User: The target is an HPt domain-containing protein from Mucispirillum, possibly just one domain of it, and the binder is a nanobody.

Target sequence: MKVDMETLAKSTGISNIEQLKGFVNDFFTICSKDLARIPQVIEKGDNEALIRHSHNIYGAAYRLRLEDIKQAAACLVRAANNMETEKYDKLYDELAEVFTTSSLDYKETA

Starting nanobody sequence: QVQLVETGGGLVQPGGSLRLSCTASGFTLSRYIVTWYRQAPGKQRELVAVIVPIYNITNYTDSVRGRFTISRDNTKNMVYLQMNSLKPEDTAVYYCNVPGIGSWGQGTQVTVSS

Predicted structure:
Amino acid sequence: MKVDMETLAKSTGISNIEQLKGFVNDFFTICSKDLARIPQVIEKGDNEALIRHSHNIYGAAYRLRLEDIKQAAACLVRAANNMETEKYDKLYDELAEVFTTSSLDYKETA
Amino acid sequence: QVQLVETGGGLVQPGGSLRLSCTASGFTLSRYIVTWYRQAPGKQRELVAVIVPIYNITNYTDSVRGRFTISRDNTKNMVYLQMNSLKPEDTAVYYCNVPGIGSWGQGTQVTVSS
């Protein structure tokens, strides 16, 4: 999914572009905090925190129709719920990559 | 292939400071999540610090919080780790990494000894 204002307005149904811009800025700010914490919670084995942080990203991406981020976060949430600890590093790497590319798309079009 | 290069290590006394640098050939490091890890002899690699674009949100392992600062210079395509109040326990090889890119460099040795 492209992260540009016209595409997001269409997919979310939010016609007020300034309001939508505020939501997207909030998404990247708040979810960056979750992403910054995930490597540490994986290292500590704090599975409840892993679920919390990954689910926060999932829910926010869902509401904004950021499908690539939503799907990558969902994979990490599912692995954490199933305690598939061997998958955590790879799924975090995948989430980090799609988050980065989506933030770059947003910057280029905003 | 992405090549990450760490520099700035050395021998320093306890209480001293060092600044490590991470650079890359072949892509714009300043656009990506960058993580510093360290590995002491006989131990597993451990997380030190993370910086996340766009707003440069950071996180640190508890043992370095308040002493180390990760930062980014987009004009030089570099990420830094400023290490203050160094302790013997900080002695390790330090590595930078970009999640999802998959390569580790040679690292830079930091030795804190009186």
């Amino acid at each position: 999914m492209k992260v540009d204002m016209e595409t997001l307005a269409k997919s979310t149904g939010i016609s007020n572009i300034e309001q939508l811009k505020g939501f997207v800025n909030d998404f990247f700010t708040i979810c960056s905090k979750d992403l910054a914490r995930i490597p540490q919670v994986i290292e500590k084995g704090d599975n409840e925190a892993l679920i919390r942080h990954s689910h926060n990203i999932y829910g926010a991406a869902y509401r904004l129709r950021l499908e690539d981020i939503k799907q990558a976060a969902a994979c990490l949430v599912r692995a954490a719920n199933n305690m598939e600890t061997e998958k955590y590093d790879k799924l975090y790497d995948e989430l980090a990559e799609v988050f980065t590319t989506s933030s770059l798309d947003y910057k280029e079009t905003a | 292939q992405v090549q990450l290069v760490e520099t700035g290590g050395g021998l320093v006394q306890p209480g001293g400071s060092l600044r490590l640098s991470c650079t890359a050939s072949g892509f714009t490091l300043s656009r990506y999540i960058v993580t510093w890890y360290r590995q002491a002899p006989g131990k597993q690699r451990e997380l030190v610090a993370v910086i996340v674009p766009i707003y440069n949100i950071t996180n640190y392992t508890d043992s370095v919080r308040g002493r180390f600062t990760i930062s980014r210079d987009n004009t030089k395509n570099m990420v830094y780790l400023q290490m203050n109040s160094l302790k013997p326990e900080d002695t390790a090889v330090y590595y930078c990494n970009v999640p999802g890119i998959g390569s580790w460099g040679q690292g830079t040795q930091v030795t804190v000894s009186s």

Which site are we looking at?

Model: A helical surface, drawn from target residues between Asn25 and Glu43 and between Tyr92 and Lys107. Numbering runs sequentially along each chain, with no antibody scheme. All structures and effects on binding here come from computation, not experiment. Each mutant is compared with the template, the best design so far. Initially that is the starting nanobody, which has no reliable placement on the target.

User: Before I order I57Q, is it predicted to hurt binding?

Model: Yes, predicted binding suffers. The binder's hydrophobic Ile57 in CDR2 becomes a polar glutamine. Neither version docks convincingly, so no contact explains the drop.

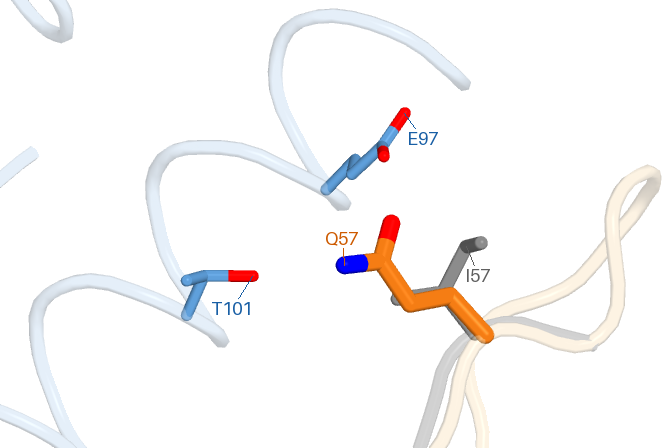
I57Q near target Glu97 and Thr101, with the old binder overlaid on the new pose; close-ups show the old side chain gray, the new one orange and target residues blue. Dashes in these pictures mark polar contacts in a single prediction; a bond that most other predictions lack is treated as absent in the text.

User: Hypothetically, would I54E make modelled binding worse or better?

Model: Worse, in the prediction. It puts a negative charge in place of a branched hydrocarbon in CDR2, and the nanobody's position stays uncertain.

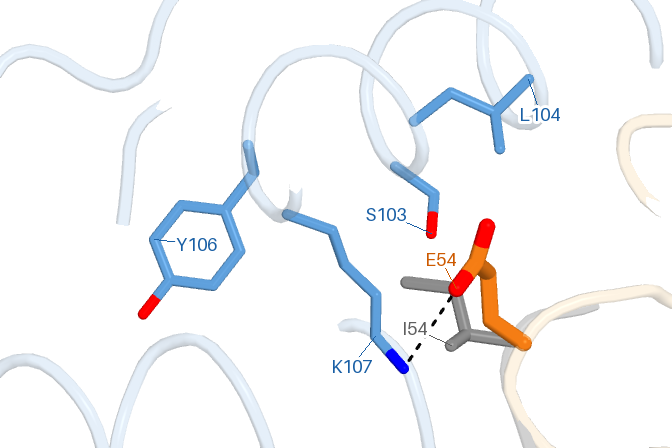
I54E with target Ser103, Leu104, Tyr106 and Lys107.

User: Is I57L expected to make the binder stickier?

Model: No, it is expected to be less sticky. Leucine keeps the size and greasiness of this CDR2 residue but moves its branch point. With no trustworthy complex, the cause is unclear.

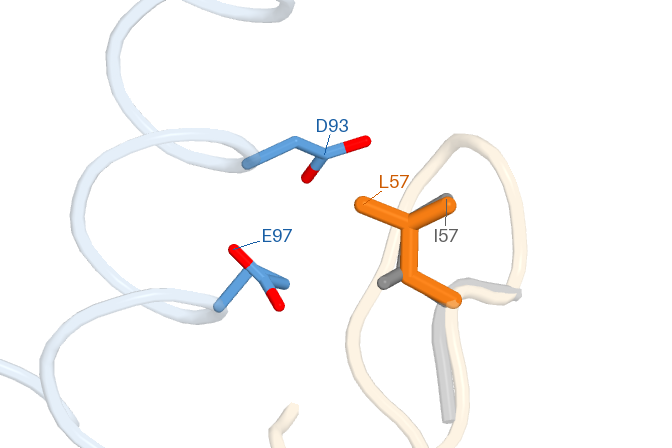
I57L near target Asp93 and Glu97, with the old binder overlaid on the new pose.

User: Determine whether predicted binding rises after V50Y.

Model: No, it is predicted to fall. A large aromatic replaces the compact valine at the start of CDR2, without giving the binder a definite seat.

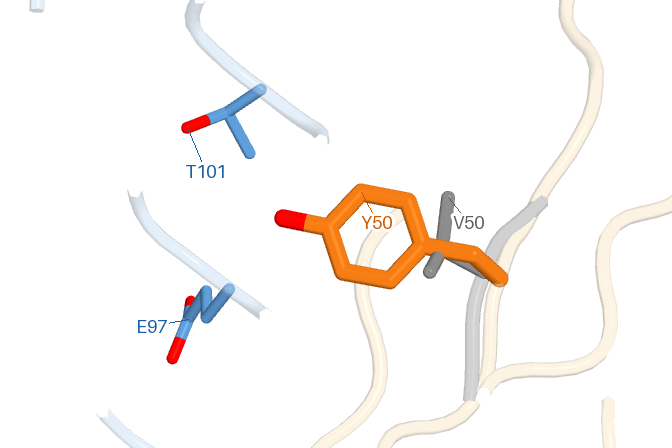
V50Y near target Glu97 and Thr101, with the old binder overlaid on the new pose.

User: Should N59L be considered a predicted downgrade from the template?

Model: Yes, a computed downgrade. Leucine removes the side-chain hydrogen-bonding groups of the binder's Asn59 in CDR2, though the docking is too doubtful to identify any lost partner.

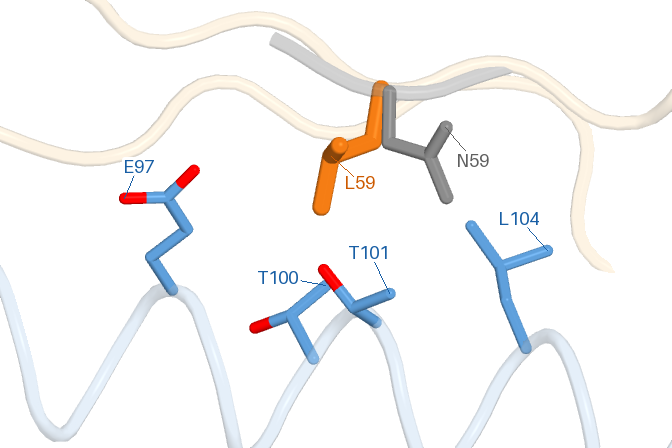
N59L near target Glu97, Thr100, Thr101 and Leu104, with the old binder overlaid on the new pose.

User: Does T58W make this a weaker binder in the model?

Model: Yes, a weaker predicted binder. A small polar CDR2 residue becomes a bulky indole, and the added surface finds no dependable contact.

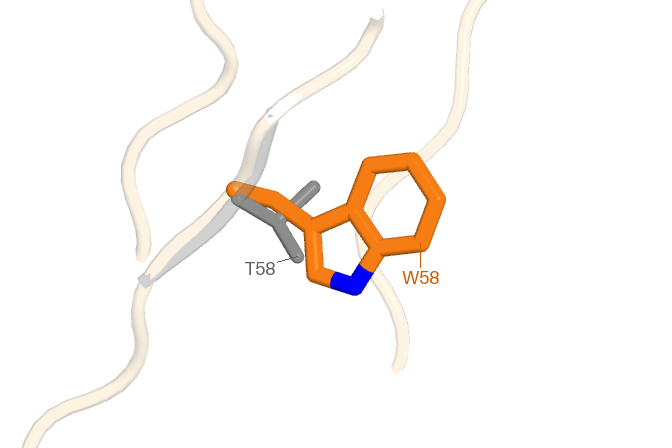
T58W, with the old binder overlaid on the new pose and no target residue close enough to draw.

User: Before I33D goes on the order sheet, is it expected to hurt?

Model: Yes, computed binding suffers. This CDR1 substitution trades a hydrophobic side chain for a short acid. The binding mode is unresolved before and after.

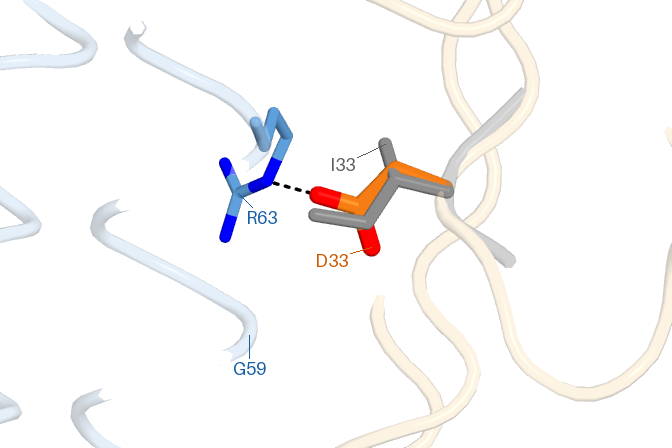
I33D near target Gly59 and Arg63, with the old binder overlaid on the new pose.

User: Would V52F make predicted binding worse or better?

Model: The prediction is worse. Phenylalanine keeps this CDR2 position nonpolar while enlarging it considerably, and the complex remains ill-defined.

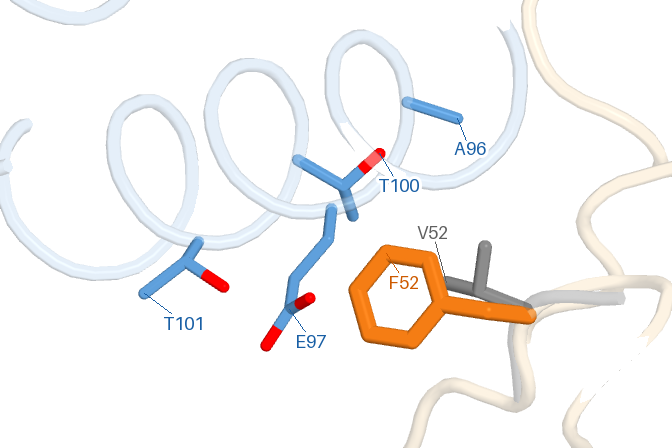
V52F near target Ala96, Glu97, Thr100 and Thr101, with the old binder overlaid on the new pose.

User: Is Y55I likely to make the modelled binder stickier?

Model: No, likely less sticky, by the prediction. The binder's Tyr55 in CDR2 loses both ring and hydroxyl, but there are no credible contacts to compare.

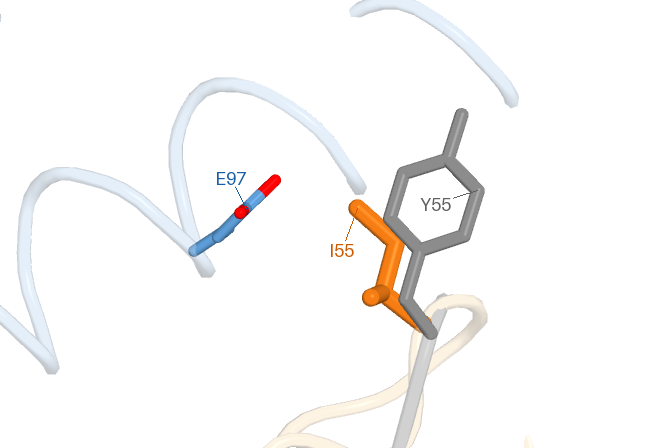
Y55I near target Glu97, with the old binder overlaid on the new pose.

User: Does computed binding rise after I54K?

Model: No, computed binding falls. A long, positive side chain fails to improve this CDR2 position, as the negative one does, and the placement is still unsettled.

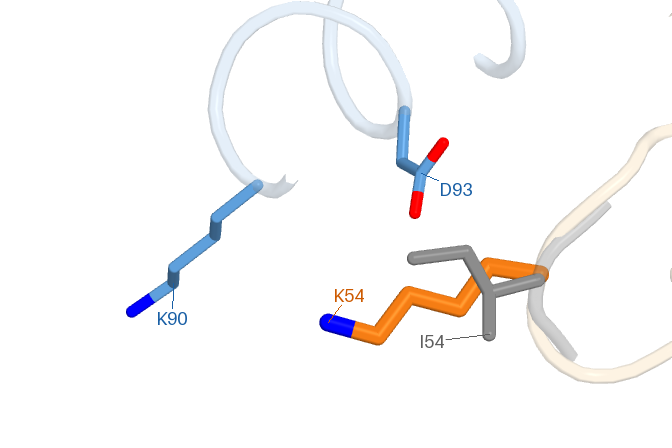
I54K near target Lys90 and Asp93, with the old binder overlaid on the new pose.

User: Do the predictions count Y32D as a downgrade?

Model: Yes, a predicted downgrade. An aromatic in CDR1 becomes a small carboxylate. Neither model is firm enough to show why that matters.

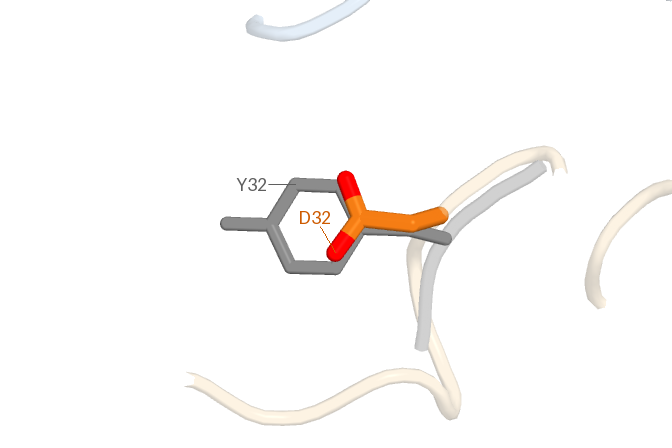
Y32D, with the old binder overlaid on the new pose and no target residue close enough to draw.

User: I was wondering whether I33W weakens predicted binding.

Model: Yes, it is modelled as weaker. Extra hydrophobic bulk at this CDR1 position yields no convincing complex either. The starting nanobody is still the template.

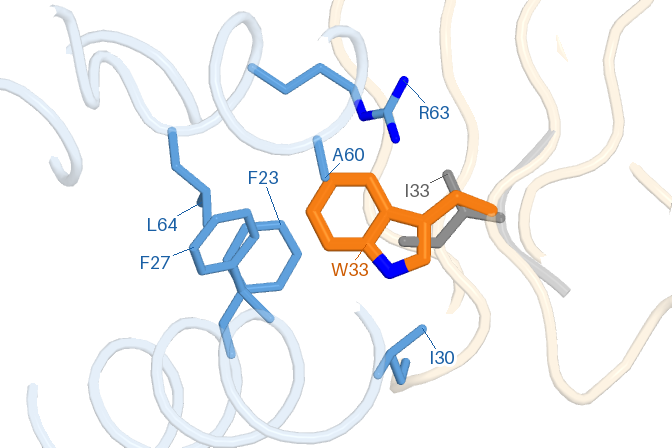
I33W near target Phe23, Phe27, Ile30 and Arg63, with the old binder overlaid on the new pose.

User: Before I order I54A, is it predicted to hurt?

Model: No, it is predicted to help, and this mutant becomes the template. The nanobody now has a well-defined placement. Its Ala54 in CDR2 rests against target Ser103 and Leu104, and its backbone hydrogen-bonds to target Lys107. A methyl group plausibly lets the loop approach the helix more closely than isoleucine, glutamate or lysine allows.

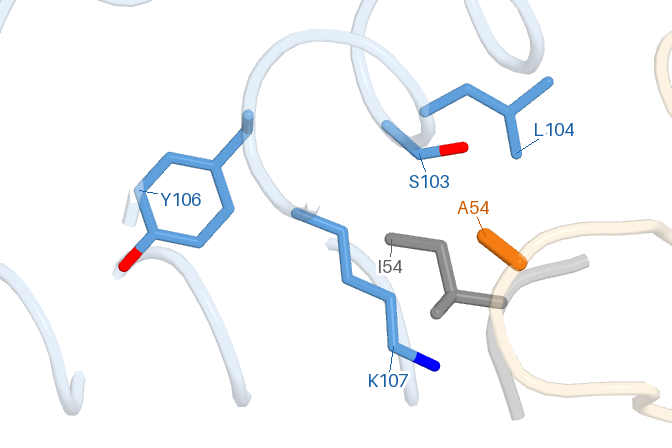
I54A with target Ser103, Leu104, Tyr106 and Lys107.

User: Hypothetically, would A54R make modelled binding worse or better?

Model: Much worse, in the prediction, so the template keeps alanine. The defined placement disappears, and with it the packing on target Ser103 and Leu104 and the backbone bond to Lys107. Arginine is probably too large for this spot. Since neutral, negative and positive side chains all trail alanine, size looks more important than charge.

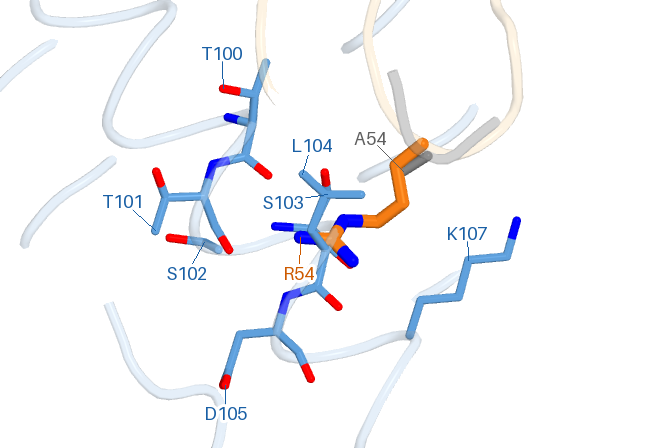
A54R near target Ser103, Leu104, Asp105 and Lys107, with the mutant overlaid on the template's pose.

User: Is Y55T expected to make the binder stickier?

Model: No, far less sticky, as modelled. In the template, CDR2's Tyr55 hydrogen-bonds to target Asn25 and lies against Phe28 and Lys107. With threonine, the complex becomes uncertain. Threonine has a hydroxyl too, but it probably lacks the reach and flat surface to engage those partners.

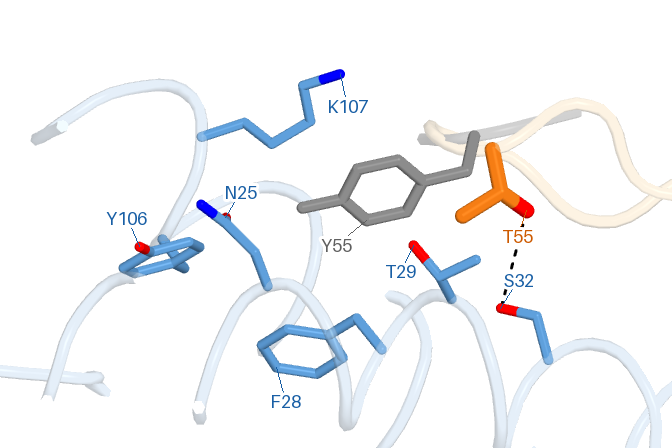
Y55T with target Asn25, Phe28, Thr29 and Lys107.

User: Determine whether predicted binding rises after G100S.

Model: Yes, predicted binding rises sharply, giving a new template, I54A+G100S. The local contacts don't explain it: the binder's Gly100 in CDR3 makes a backbone hydrogen bond to target Asp93, whereas serine only grazes that residue.

Elsewhere, binder Pro53 gains packing on target Leu104, while binder Ala54 gains a backbone bond to target Ser103 and contact with Lys107. Binder Arg31 loses its backbone bond to target Thr100, and binder Ile33 and Pro99 lose contact with target Ala96 and Tyr92, respectively. Serine is less flexible than glycine and may shift the nanobody so that CDR2 seats better.

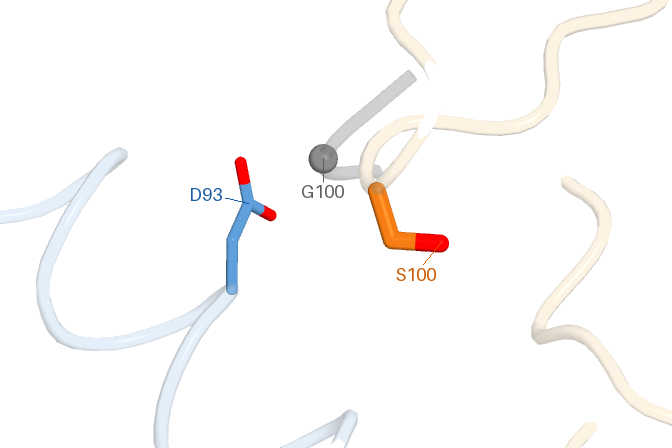
G100S with target Asp93.

User: Should P99N be considered a predicted downgrade from that template?

Model: No, a predicted upgrade, and it is carried forward. Proline and asparagine at this CDR3 position both just brush target Asp93, so direct contact doesn't account for the gain. Removing proline's ring may let the loop adopt a more suitable shape.

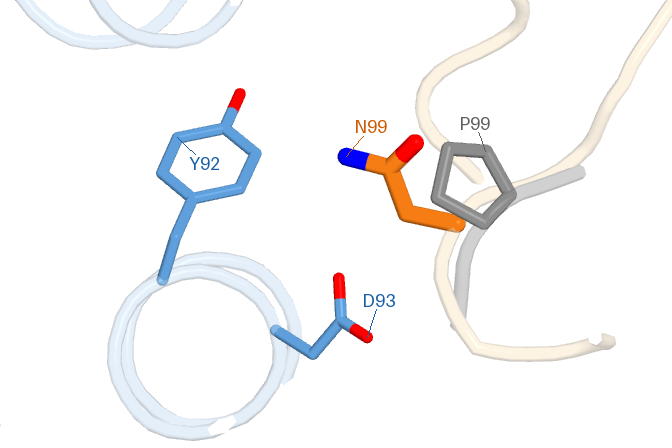
P99N with target Tyr92 and Asp93.

User: Does Y55H make this a weaker binder in the model?

Model: Yes, a far weaker predicted binder, so tyrosine stays. Binder Tyr55 now lies against target Phe28, Thr29 and Lys107 while hydrogen-bonding to Asn25. With histidine, no reliable placement remains. Histidine is aromatic and can hydrogen-bond, but it is shorter and more polar, and probably cannot do both jobs here.

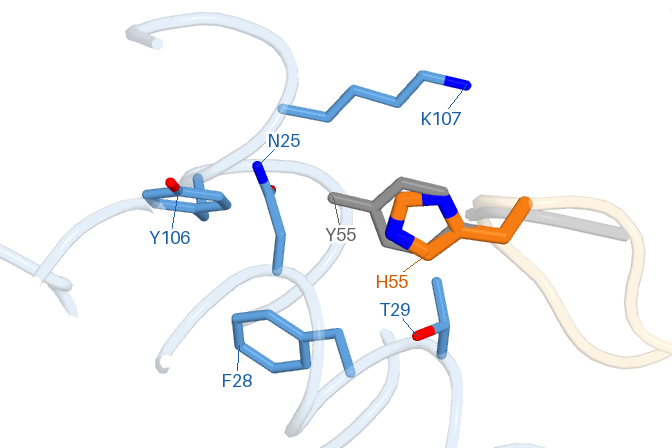
Y55H near target Asn25, Phe28, Thr29 and Lys107, with the mutant overlaid on the template's pose.

User: Before N99A goes on the order sheet, is it expected to hurt?

Model: No, it is predicted to be essentially neutral, and the template keeps asparagine. Both side chains make only glancing contact with target Asp93. The amide seems dispensable, which suggests that this CDR3 position benefits mainly from losing proline.

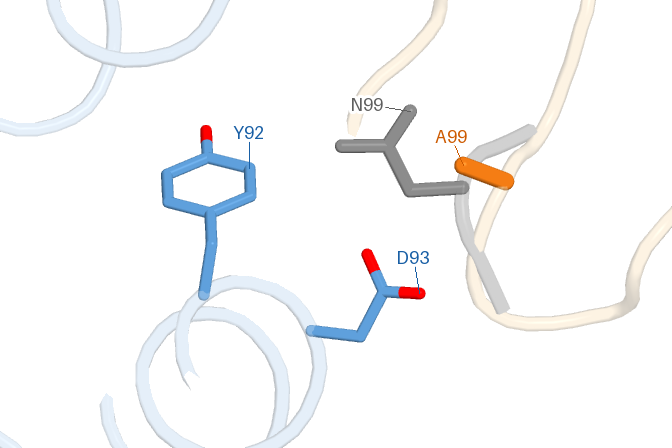
N99A with target Tyr92 and Asp93.

User: Which design comes out best overall?

Model: I54A+P99N+G100S, with a confidently modelled interface and far better predicted binding than the start.

Final sequence: QVQLVETGGGLVQPGGSLRLSCTASGFTLSRYIVTWYRQAPGKQRELVAVIVPAYNITNYTDSVRGRFTISRDNTKNMVYLQMNSLKPEDTAVYYCNVNSIGSWGQGTQVTVSS

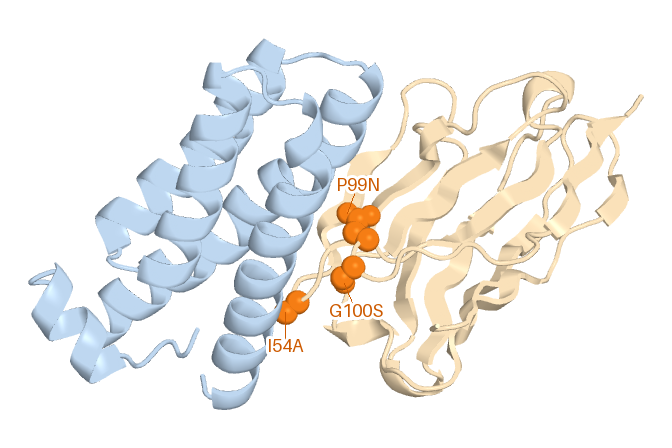
The whole final complex, with the target pale blue, the binder pale orange and the side chains that differ from the start as orange spheres.

User: What does this target want from a binder?

Model: The predictions favor an interface led by CDR2. Binder position 54 suits a small side chain: alanine sits against target Ser103 and Leu104, with backbone bonds to Ser103 and Lys107. Position 55 suits tyrosine, whose ring covers target Phe28, Thr29 and Lys107 and whose hydroxyl can reach Asn25. In CDR3, they favor serine over glycine at 100, and asparagine or alanine at 99, apparently for indirect reasons.

Nonpolar packing surrounds that core. Binder Val50 and Val52 meet target Ala96's neighbouring helix at Ala36, binder Pro53 meets target Thr100 and Leu104, and binder Ile57 meets target Ser32 and Lys33. In CDR1, Ile33 covers target Leu35, Ala96 and Thr100, and Arg31 leans on target Leu104. Binder Asn59 touches target Ala36 and Arg37 and, like framework Thr61, hydrogen-bonds to target Gln40. Framework Leu47 rests on target Pro39 and Gln40, with a backbone bond to Glu43. These supporting positions are either untested or varied only in the poorly placed starting nanobody, so their preferences are less certain.

Above all, the predictions argue against large side chains at binder position 54, smaller replacements for Tyr55, and proline at 99.